The target is a bacterial DUF1428 domain-containing protein.

Target sequence: MAKYVDGFVLVVPNDKTEEYKKMAELGRDTWMKHGALEYYETRGDDLVPQDMGGVSARSFTEMAGATAEDNVWFSFIFFQSKEHRDAVNAKVMEEMNQQMAEQEGMPMPFDMKKMAYGGFQVEVDG

Starting minibinder sequence: SERRRKAREDLRAILRDAKEKRGAGSITAKFVFDAIQELMEKYGLTEPDDATDLIQVYRDFKKQ

A model of the two together, with the target as the first chain:
């Protein structure tokens, strides 16, 4: 049974970096409370692909639709299995739905239309 | 349950032994994942909450 990873790609306006970090810390606390193995939020730093024998890779900036006024975050959560991830995410979603009902009308510090999210089966880790 | 208790005891011993012999830096996410998977198989633990229970042992260990 293989380890499982949820991945997130988010576009965060540069002037909302600190607001996003605070939201990320709350997200970290919630996922870890419900049983996630590890949780990481990473901010884009070196996103210009190097030339690889005359062929350039697409950048995360291009893929995510980021502009000069925002940045890309690449975040991921480790789980013991897909079944574990599904169970943890169900508990997290229930708690977050309760929290959002209490903080009605609070805007997100990132563009929901540019967000990508999905689950990944770990195929190689040693 | 008794199976969960035995698995927790084993995981605590595994983590303690790794820290003592190789240092805390040797306790990576991969090391913990592999240990938990092995213990779940050993004791017939098949439910997501069984994994969460063992992960809590790791979280508690990190706080020491």
């Amino acid at each position: 049974m293989a380890k499982y990873v949820d991945g997130f790609v988010l576009v965060v306006p540069n002037d909302k970096t600190e607001e996003y970090k605070k939201m990320a810390e709350l997200g970290r606390d919630t996922w870890m409370k419900h049983g996630a193995l590890e949780y990481y939020e990473t901010r884009g730093d070196d996103l210009v692909p190097q030339d690889m024998g005359g062929v350039s890779a697409r950048s995360f900036t291009e893929m995510a639709g980021a502009t000069a006024e925002d940045n890309v975050w690449f975040s991921f959560i480790f789980f013991q299995s897909k079944e574990h991830r599904d169970a943890v995410n169900a508990k997290v979603m229930e708690e977050m739905n309760q929290q959002m009902a209490e903080q009605e009308g609070m805007p997100m510090p990132f563009d929901m239309k540019k967000m990508a999210y999905g689950g990944f089966q770990v195929e190689v880790d040693g | 349950s008794e199976r969960r208790r035995k698995a927790r005891e084993d995981l605590r011993a595994i983590l303690r032994d790794a820290k003592e012999k190789r240092g805390a830096g040797s306790i990576t996410a991969k090391f913990v994942f592999d240990a938990i998977q092995e213990l779940m198989e050993k004791y017939g633990l098949t439910e997501p909450d069984d994994a969460t229970d063992l992960i809590q042992v790791y979280r508690d260990f990190k706080k020491q």

All the structures and binding outcomes that follow are computed predictions, not measurements.

## Valine to phenylalanine at 32

What does V32F do in the binder's second helix? It is expected to reduce affinity, so the starting design remains the incumbent. Val32 only grazes the target's Leu37, and with phenylalanine the binder cannot be placed on the target with confidence. The ring may be too bulky here, though there are no reliable new contacts to confirm that.

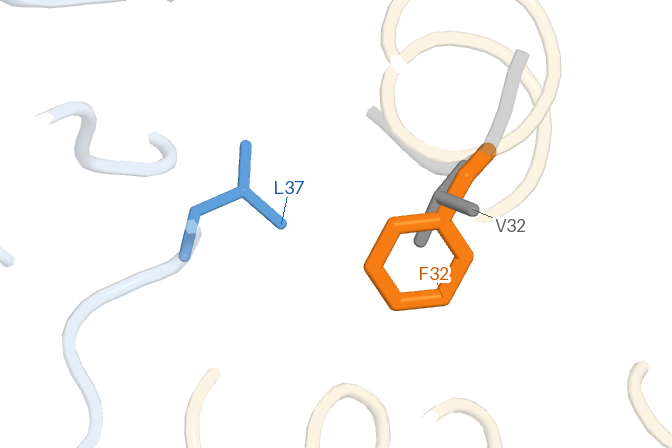
V32F beside the target's Leu37, with the old side chain in gray, the new one in orange and the target in blue. Dashes in these pictures mark polar contacts in a single prediction; the discussion ignores those that don't recur across predictions.

## Phenylalanine to histidine at 33

How does F33H fare, one residue along? This substitution is expected to enhance affinity, and the design becomes the incumbent. Phe33 rests against the target's Ala2, Lys3 and Gln80, and its backbone hydrogen bonds to Gln80. His33 keeps all of that and adds hydrogen bonds to the target backbone at Met1, Lys3 and Gln80. Its ring nitrogens probably satisfy polar groups that a phenyl ring can only cover.

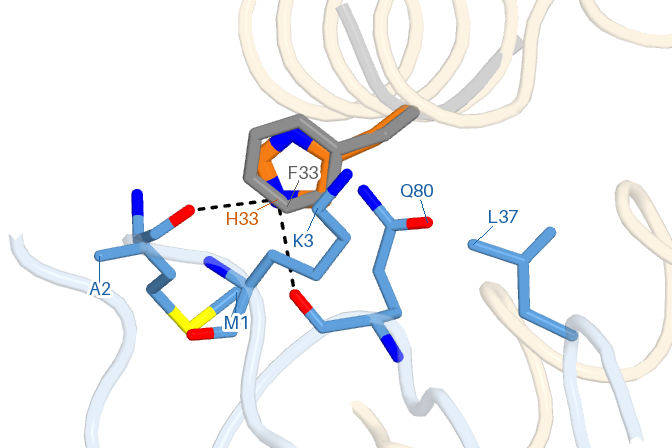
F33H with the target's Met1, Ala2, Lys3, Leu37 and Gln80.

## Isoleucine to threonine at 36

What happens when I36T puts a small polar residue in the second helix? Affinity is expected to fall, and Ile36 stays. Both side chains lean on the target's Gln80, and the binder's Val32 even gains packing against the target's Leu37. The contacts alone do not explain the loss, although threonine does offer less nonpolar surface.

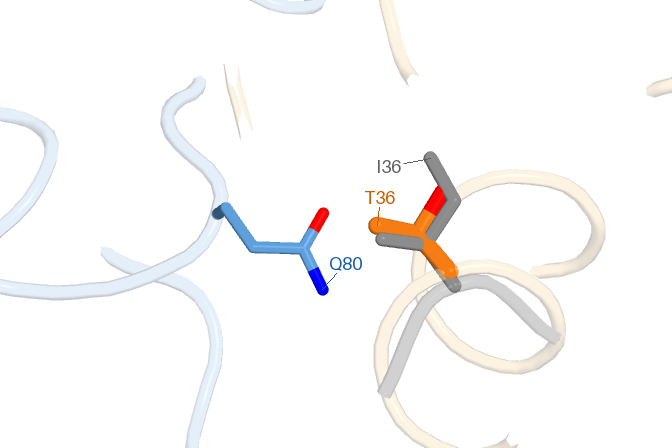
I36T next to the target's Gln80.

## Arginine to leucine at 59

In the third helix, what is the effect of R59L? It is expected to reduce affinity and is set aside. Arg59 lies against the target's Met32 and hydrogen bonds to its backbone. Leucine preserves the packing but cannot make the bond, and the binder's Thr52 also loses contact with the target's Gly35. A purely nonpolar side chain may be a poor match for the backbone groups nearby.

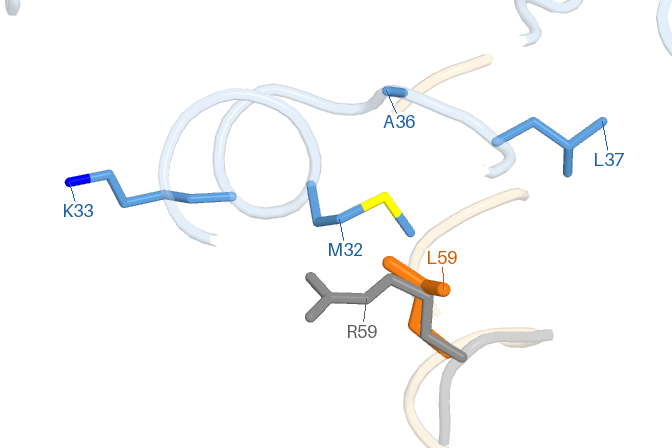
R59L with the target's Met32, Lys33, Ala36 and Leu37.

## Tyrosine to phenylalanine at 58

What comes of Y58F, which removes a hydroxyl from the third helix? The expected result is reduced affinity, so the incumbent stands. Tyr58 sits against the target's Leu37 and hydrogen bonds to Glu38, while the Phe58 design has no dependable predicted arrangement. Since the ring is unchanged, the hydroxyl's bond to Glu38 is the likely missing piece.

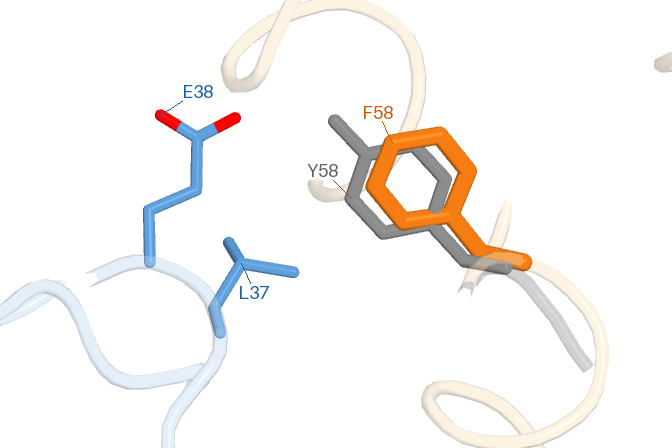
Y58F beside the target's Leu37 and Glu38.

## Aspartate to tyrosine at 49

How does the design respond to D49Y, near the start of the third helix? This substitution is expected to reduce affinity sharply, and it is dropped. Asp49 forms a salt bridge with the target's Lys91. With tyrosine, the binder's placement becomes uncertain. Losing the negative charge is a plausible cause, though the added bulk could also matter.

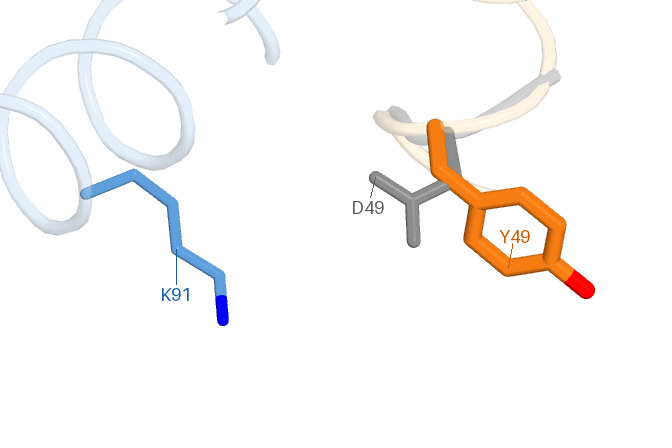
D49Y near the target's Lys91.

## Isoleucine to valine at 55

What does I55V change in the middle of the third helix? It is expected to reduce affinity, so Ile55 is retained. Isoleucine makes a hydrophobic contact with the target's Leu37, and the valine design yields no trustworthy complex for comparison. Valine is one carbon smaller and may leave this space underfilled.

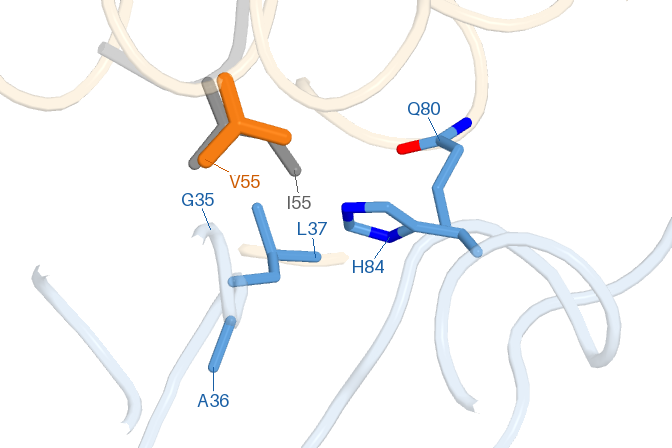
I55V among the target's Gly35, Ala36, Leu37, Gln80 and His84.

## Proline to alanine at 48

Where does P48A, at the head of the third helix, leave the design? Affinity is expected to drop, and the proline stays. Pro48 nestles against Glu83, His84 and Ala87 on a target helix, whereas alanine hardly reaches them. The binder's Thr52 also slips away from the target's Gly35. The proline ring seems to supply useful surface, and its rigidity may help position the helix.

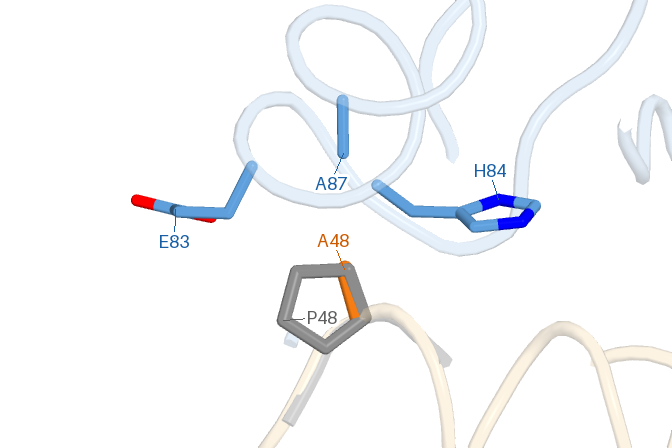
P48A with the target's Glu83, His84 and Ala87.

## Glutamine to histidine at 56

What about Q56H, farther along the same helix? Enhanced affinity is expected, and this design takes over as the incumbent, with His33 still in place. Gln56 has no consistent contact with the target, but His56 hydrogen bonds to the backbone of the target's Lys33. The less flexible histidine may hold its polar group in a better position for that bond.

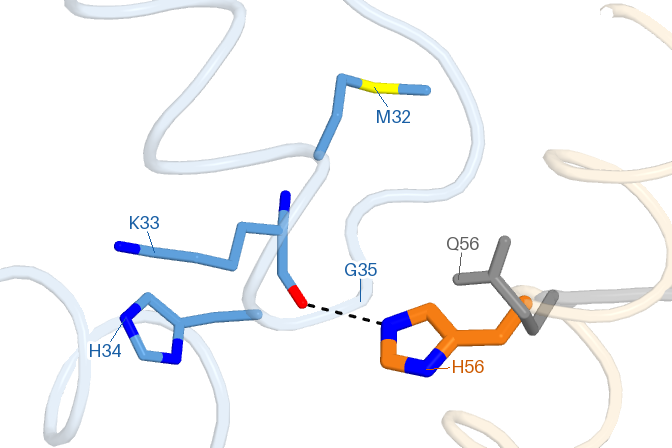
Q56H alongside the target's Met32, Lys33, His34 and Gly35.

## Alanine to leucine at 51

What follows when A51L enlarges a side chain in the third helix? A large reduction in affinity is expected, and the incumbent is unchanged. Ala51 tucks against the target's Gln80 and His84. The leucine design settles into no convincing binding position, which suggests that there is room here for a methyl group and little more.

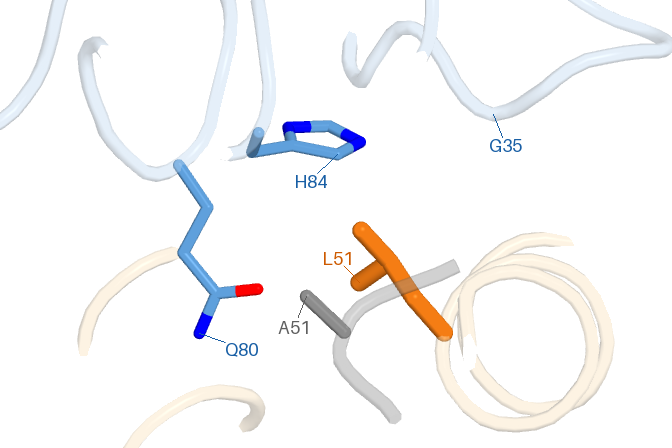
A51L with the target's Gly35, Gln80 and His84.

## Histidine to serine at 33

Back in the second helix, how does H33S compare? It is expected to leave affinity about the same, so His33 stays. Serine gives up histidine's hydrogen bonds to the target backbone, but it still touches the target's Lys3 and bonds to Gln80 through both its backbone and its hydroxyl.

Elsewhere, the binder's Asp34 gains a salt bridge with the target's Lys3, while the binder's Lys30 comes close to that same positive charge. The binder's Ala29 loses its packing with the target's Phe78, and its Gln37 loses a hydrogen bond to the target's Met1. These gains and losses appear to cancel.

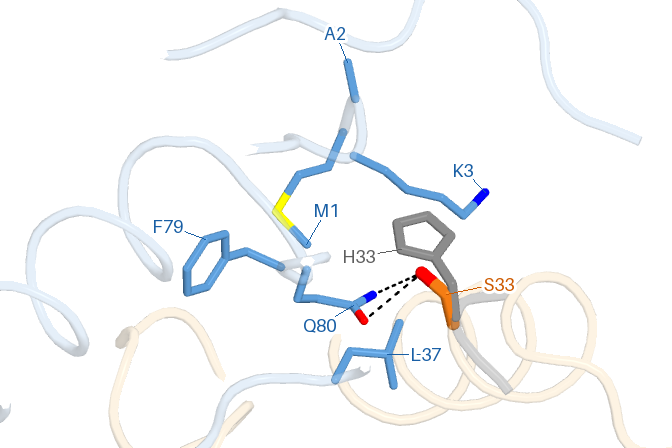
H33S with the target's Met1, Ala2, Lys3, Leu37, Phe79 and Gln80.

## Threonine to histidine at 52

How does T52H play out in the third helix? It is expected to reduce affinity greatly and is not kept. Thr52 fits against the target's Gly35 and hydrogen bonds to His84. With histidine, the prediction gives no clear placement for the binder. A ring is probably too large to reproduce the short hydroxyl's geometry so close to the target.

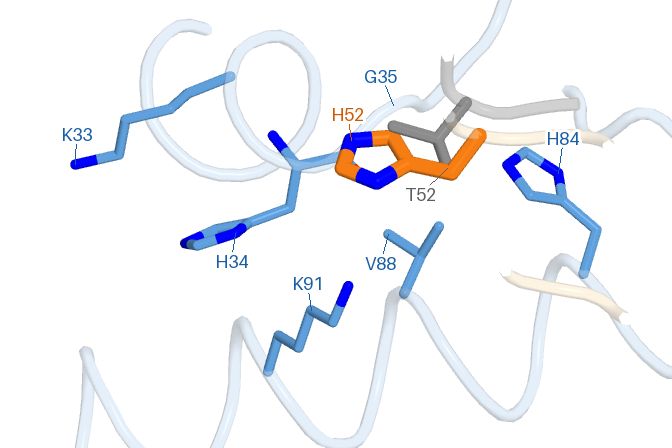
T52H among the target's Lys33, His34, Gly35, His84, Val88 and Lys91.

## Arginine to serine at 59

What does R59S do toward the end of the third helix? The substitution is expected to enhance affinity, and it joins His33 and His56 in the incumbent. Arg59 hydrogen bonds to the backbone of the target's Met32, while serine merely brushes that residue, so the contacts do not account for the gain. One possibility is that serine avoids the cost of pinning down a long, charged side chain while remaining polar, unlike leucine.

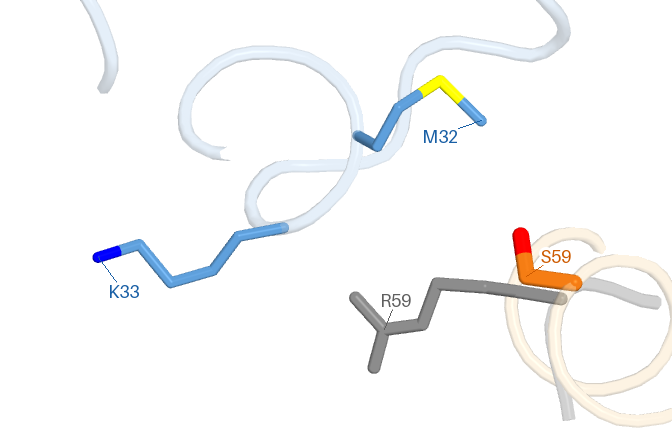
R59S beside the target's Met32 and Lys33.

## Histidine to leucine at 33

What is the result of H33L in the second helix? Affinity is expected to decline, and histidine is retained. Leu33 packs against the target's Lys3, Leu37 and Gln80 and keeps its own backbone bond to Gln80, but histidine's side-chain hydrogen bonds disappear.

The binder's Asp34 gains a salt bridge with the target's Lys3 but nears the target's Asp125, and the binder's Lys30 approaches Lys3, bringing like charges together in both places. The binder's Gln37, Pro48 and Ile55 lose interactions with the target's Met1, His84 and Gly35, respectively. Taken with phenylalanine and serine, this suggests that position 33 favors a side chain able to hydrogen bond.

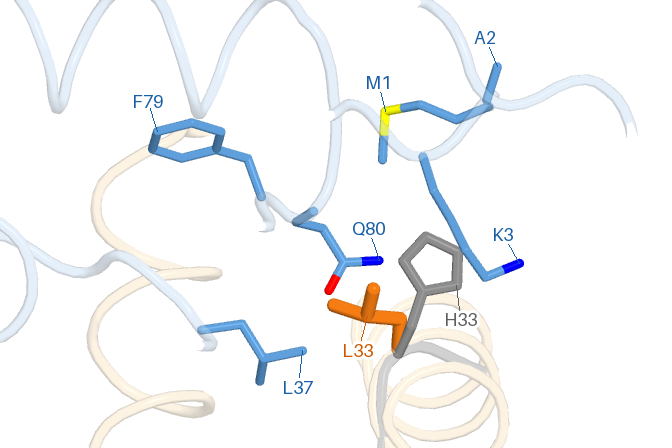
H33L with the target's Met1, Ala2, Lys3, Leu37, Phe79 and Gln80.

## Glutamine to glutamate at 37

What happens when Q37E adds a negative charge to the second helix? Essentially no change in affinity is expected, and the incumbent keeps Gln37. Both residues lie against the target's Met1 and hydrogen bond to its backbone. Glutamate adds a bond to the target's Gln80, but the cost of drawing a charged group out of water may offset it.

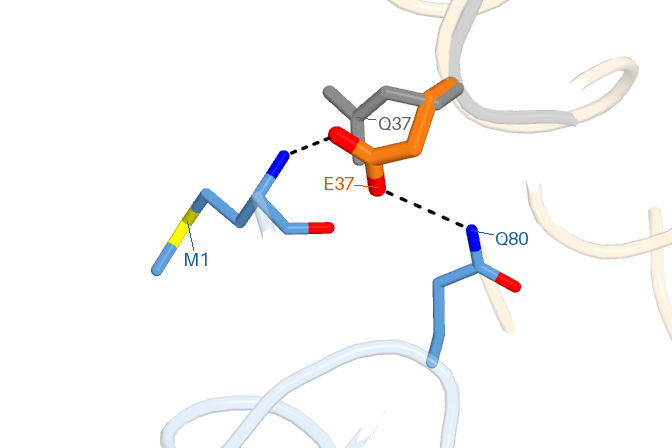
Q37E near the target's Met1 and Gln80.

## Aspartate to isoleucine at 49

How does D49I fare early in the third helix? It is expected to reduce affinity steeply, so Asp49 remains. Isoleucine cannot form aspartate's salt bridge with the target's Lys91, and no reliable complex emerges. Since two differently shaped, uncharged replacements both do badly, the charge is probably what matters.

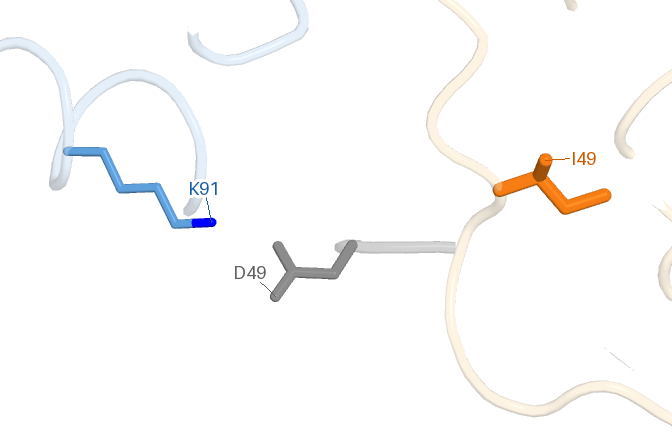
D49I near the target's Lys91, with the variant laid onto the earlier design's pose.

## Alanine to isoleucine at 29

What follows when A29I enlarges a side chain in the second helix? Affinity is expected to rise, making this design the incumbent. Ala29 contacts the target's Glu38 and Phe78. Isoleucine keeps both and also reaches Lys3, Leu37 and Tyr40, apparently filling spare room over the target's strands. The binder's Lys62 gains a salt bridge with the target's Glu38, which may help too, although the binder's Asp34 now sits near the like-charged Asp125 of the target.

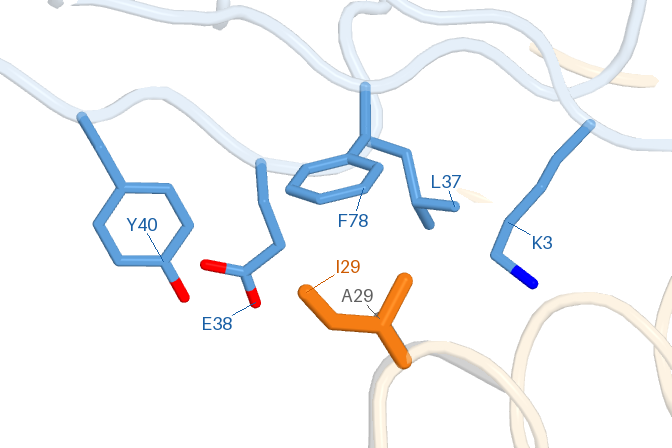
A29I with the target's Lys3, Leu37, Glu38, Tyr40 and Phe78.

## Serine to histidine at 59

Where does S59H in the third helix take the design? It is expected to enhance affinity, and His59 replaces serine in the incumbent. Ser59 scarcely meets the target's Met32, whereas histidine packs against it and hydrogen bonds to the target backbone at Ala36 and Leu37. The compact ring seems to combine the packing that leucine offers with the polarity that leucine lacks.

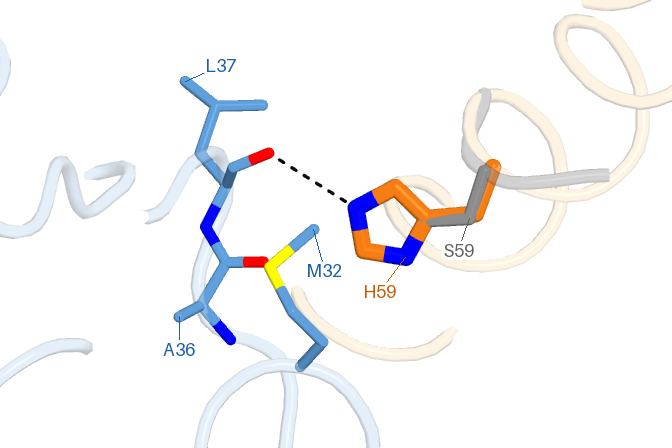
S59H beside the target's Met32, Ala36 and Leu37.

## Isoleucine to methionine at 55

What comes of I55M, midway along the third helix? It is expected to reduce affinity substantially, and Ile55 stays. Isoleucine rests on the target's Gly35 and Leu37. Methionine keeps those contacts and extends to Gln80 and His84, while the binder's Val32 gains packing with the target's Leu37. The added contacts do not explain the loss. With valine also disfavored, the site may need isoleucine's particular size and branched shape.

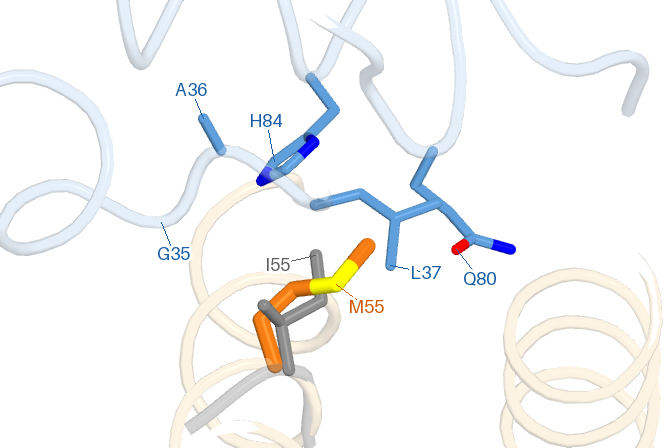
I55M among the target's Gly35, Ala36, Leu37, Gln80 and His84.

## What this target wants

The best design overall differs from the start by A29I, F33H, Q56H and R59H, the last by way of serine. Together, these substitutions are expected to enhance affinity greatly.

Final minibinder sequence: SERRRKAREDLRAILRDAKEKRGAGSITIKFVHDAIQELMEKYGLTEPDDATDLIHVYHDFKKQ

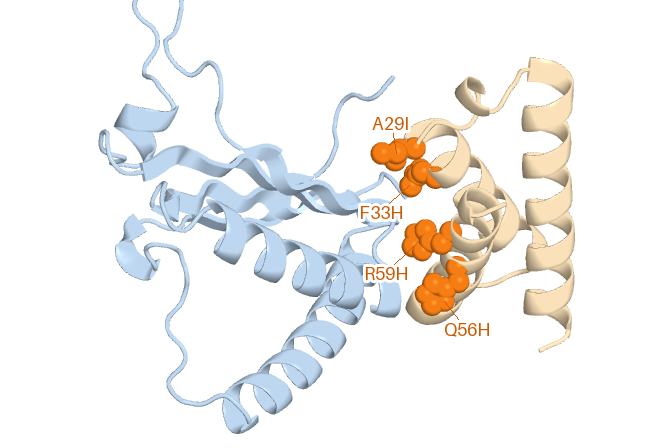
The whole final complex, with the target in pale blue, the binder in pale orange and the side chains that differ from the start as orange spheres.

The predictions favor an interface carried by the binder's second and third helices. On the second, they prefer isoleucine at 29 to cover the target's strands, isoleucine at 36 against the target's Gln80, and a hydrogen-bonding residue at 33, where histidine and serine do about equally well. Position 37 accepts glutamine or glutamate.

On the third helix, they favor proline at 48, a negative charge at 49 facing the target's Lys91, and small residues at 51 and 52 beside the target's His84. Isoleucine at 55 and tyrosine at 58 cover the target's Leu37, with the tyrosine hydroxyl reaching Glu38. Histidines at 56 and 59 supply hydrogen bonds to the target backbone.

The changes most to avoid, judging by predicted affinity, are removing the charge at 49, adding bulk at 51 or 52, and placing methionine at 55. The predictions also disfavor trimming the side chains at 36, 48, 55 or 58, putting phenylalanine at 32, and using purely nonpolar residues at 33 or 59, where the target's backbone offers hydrogen-bond partners.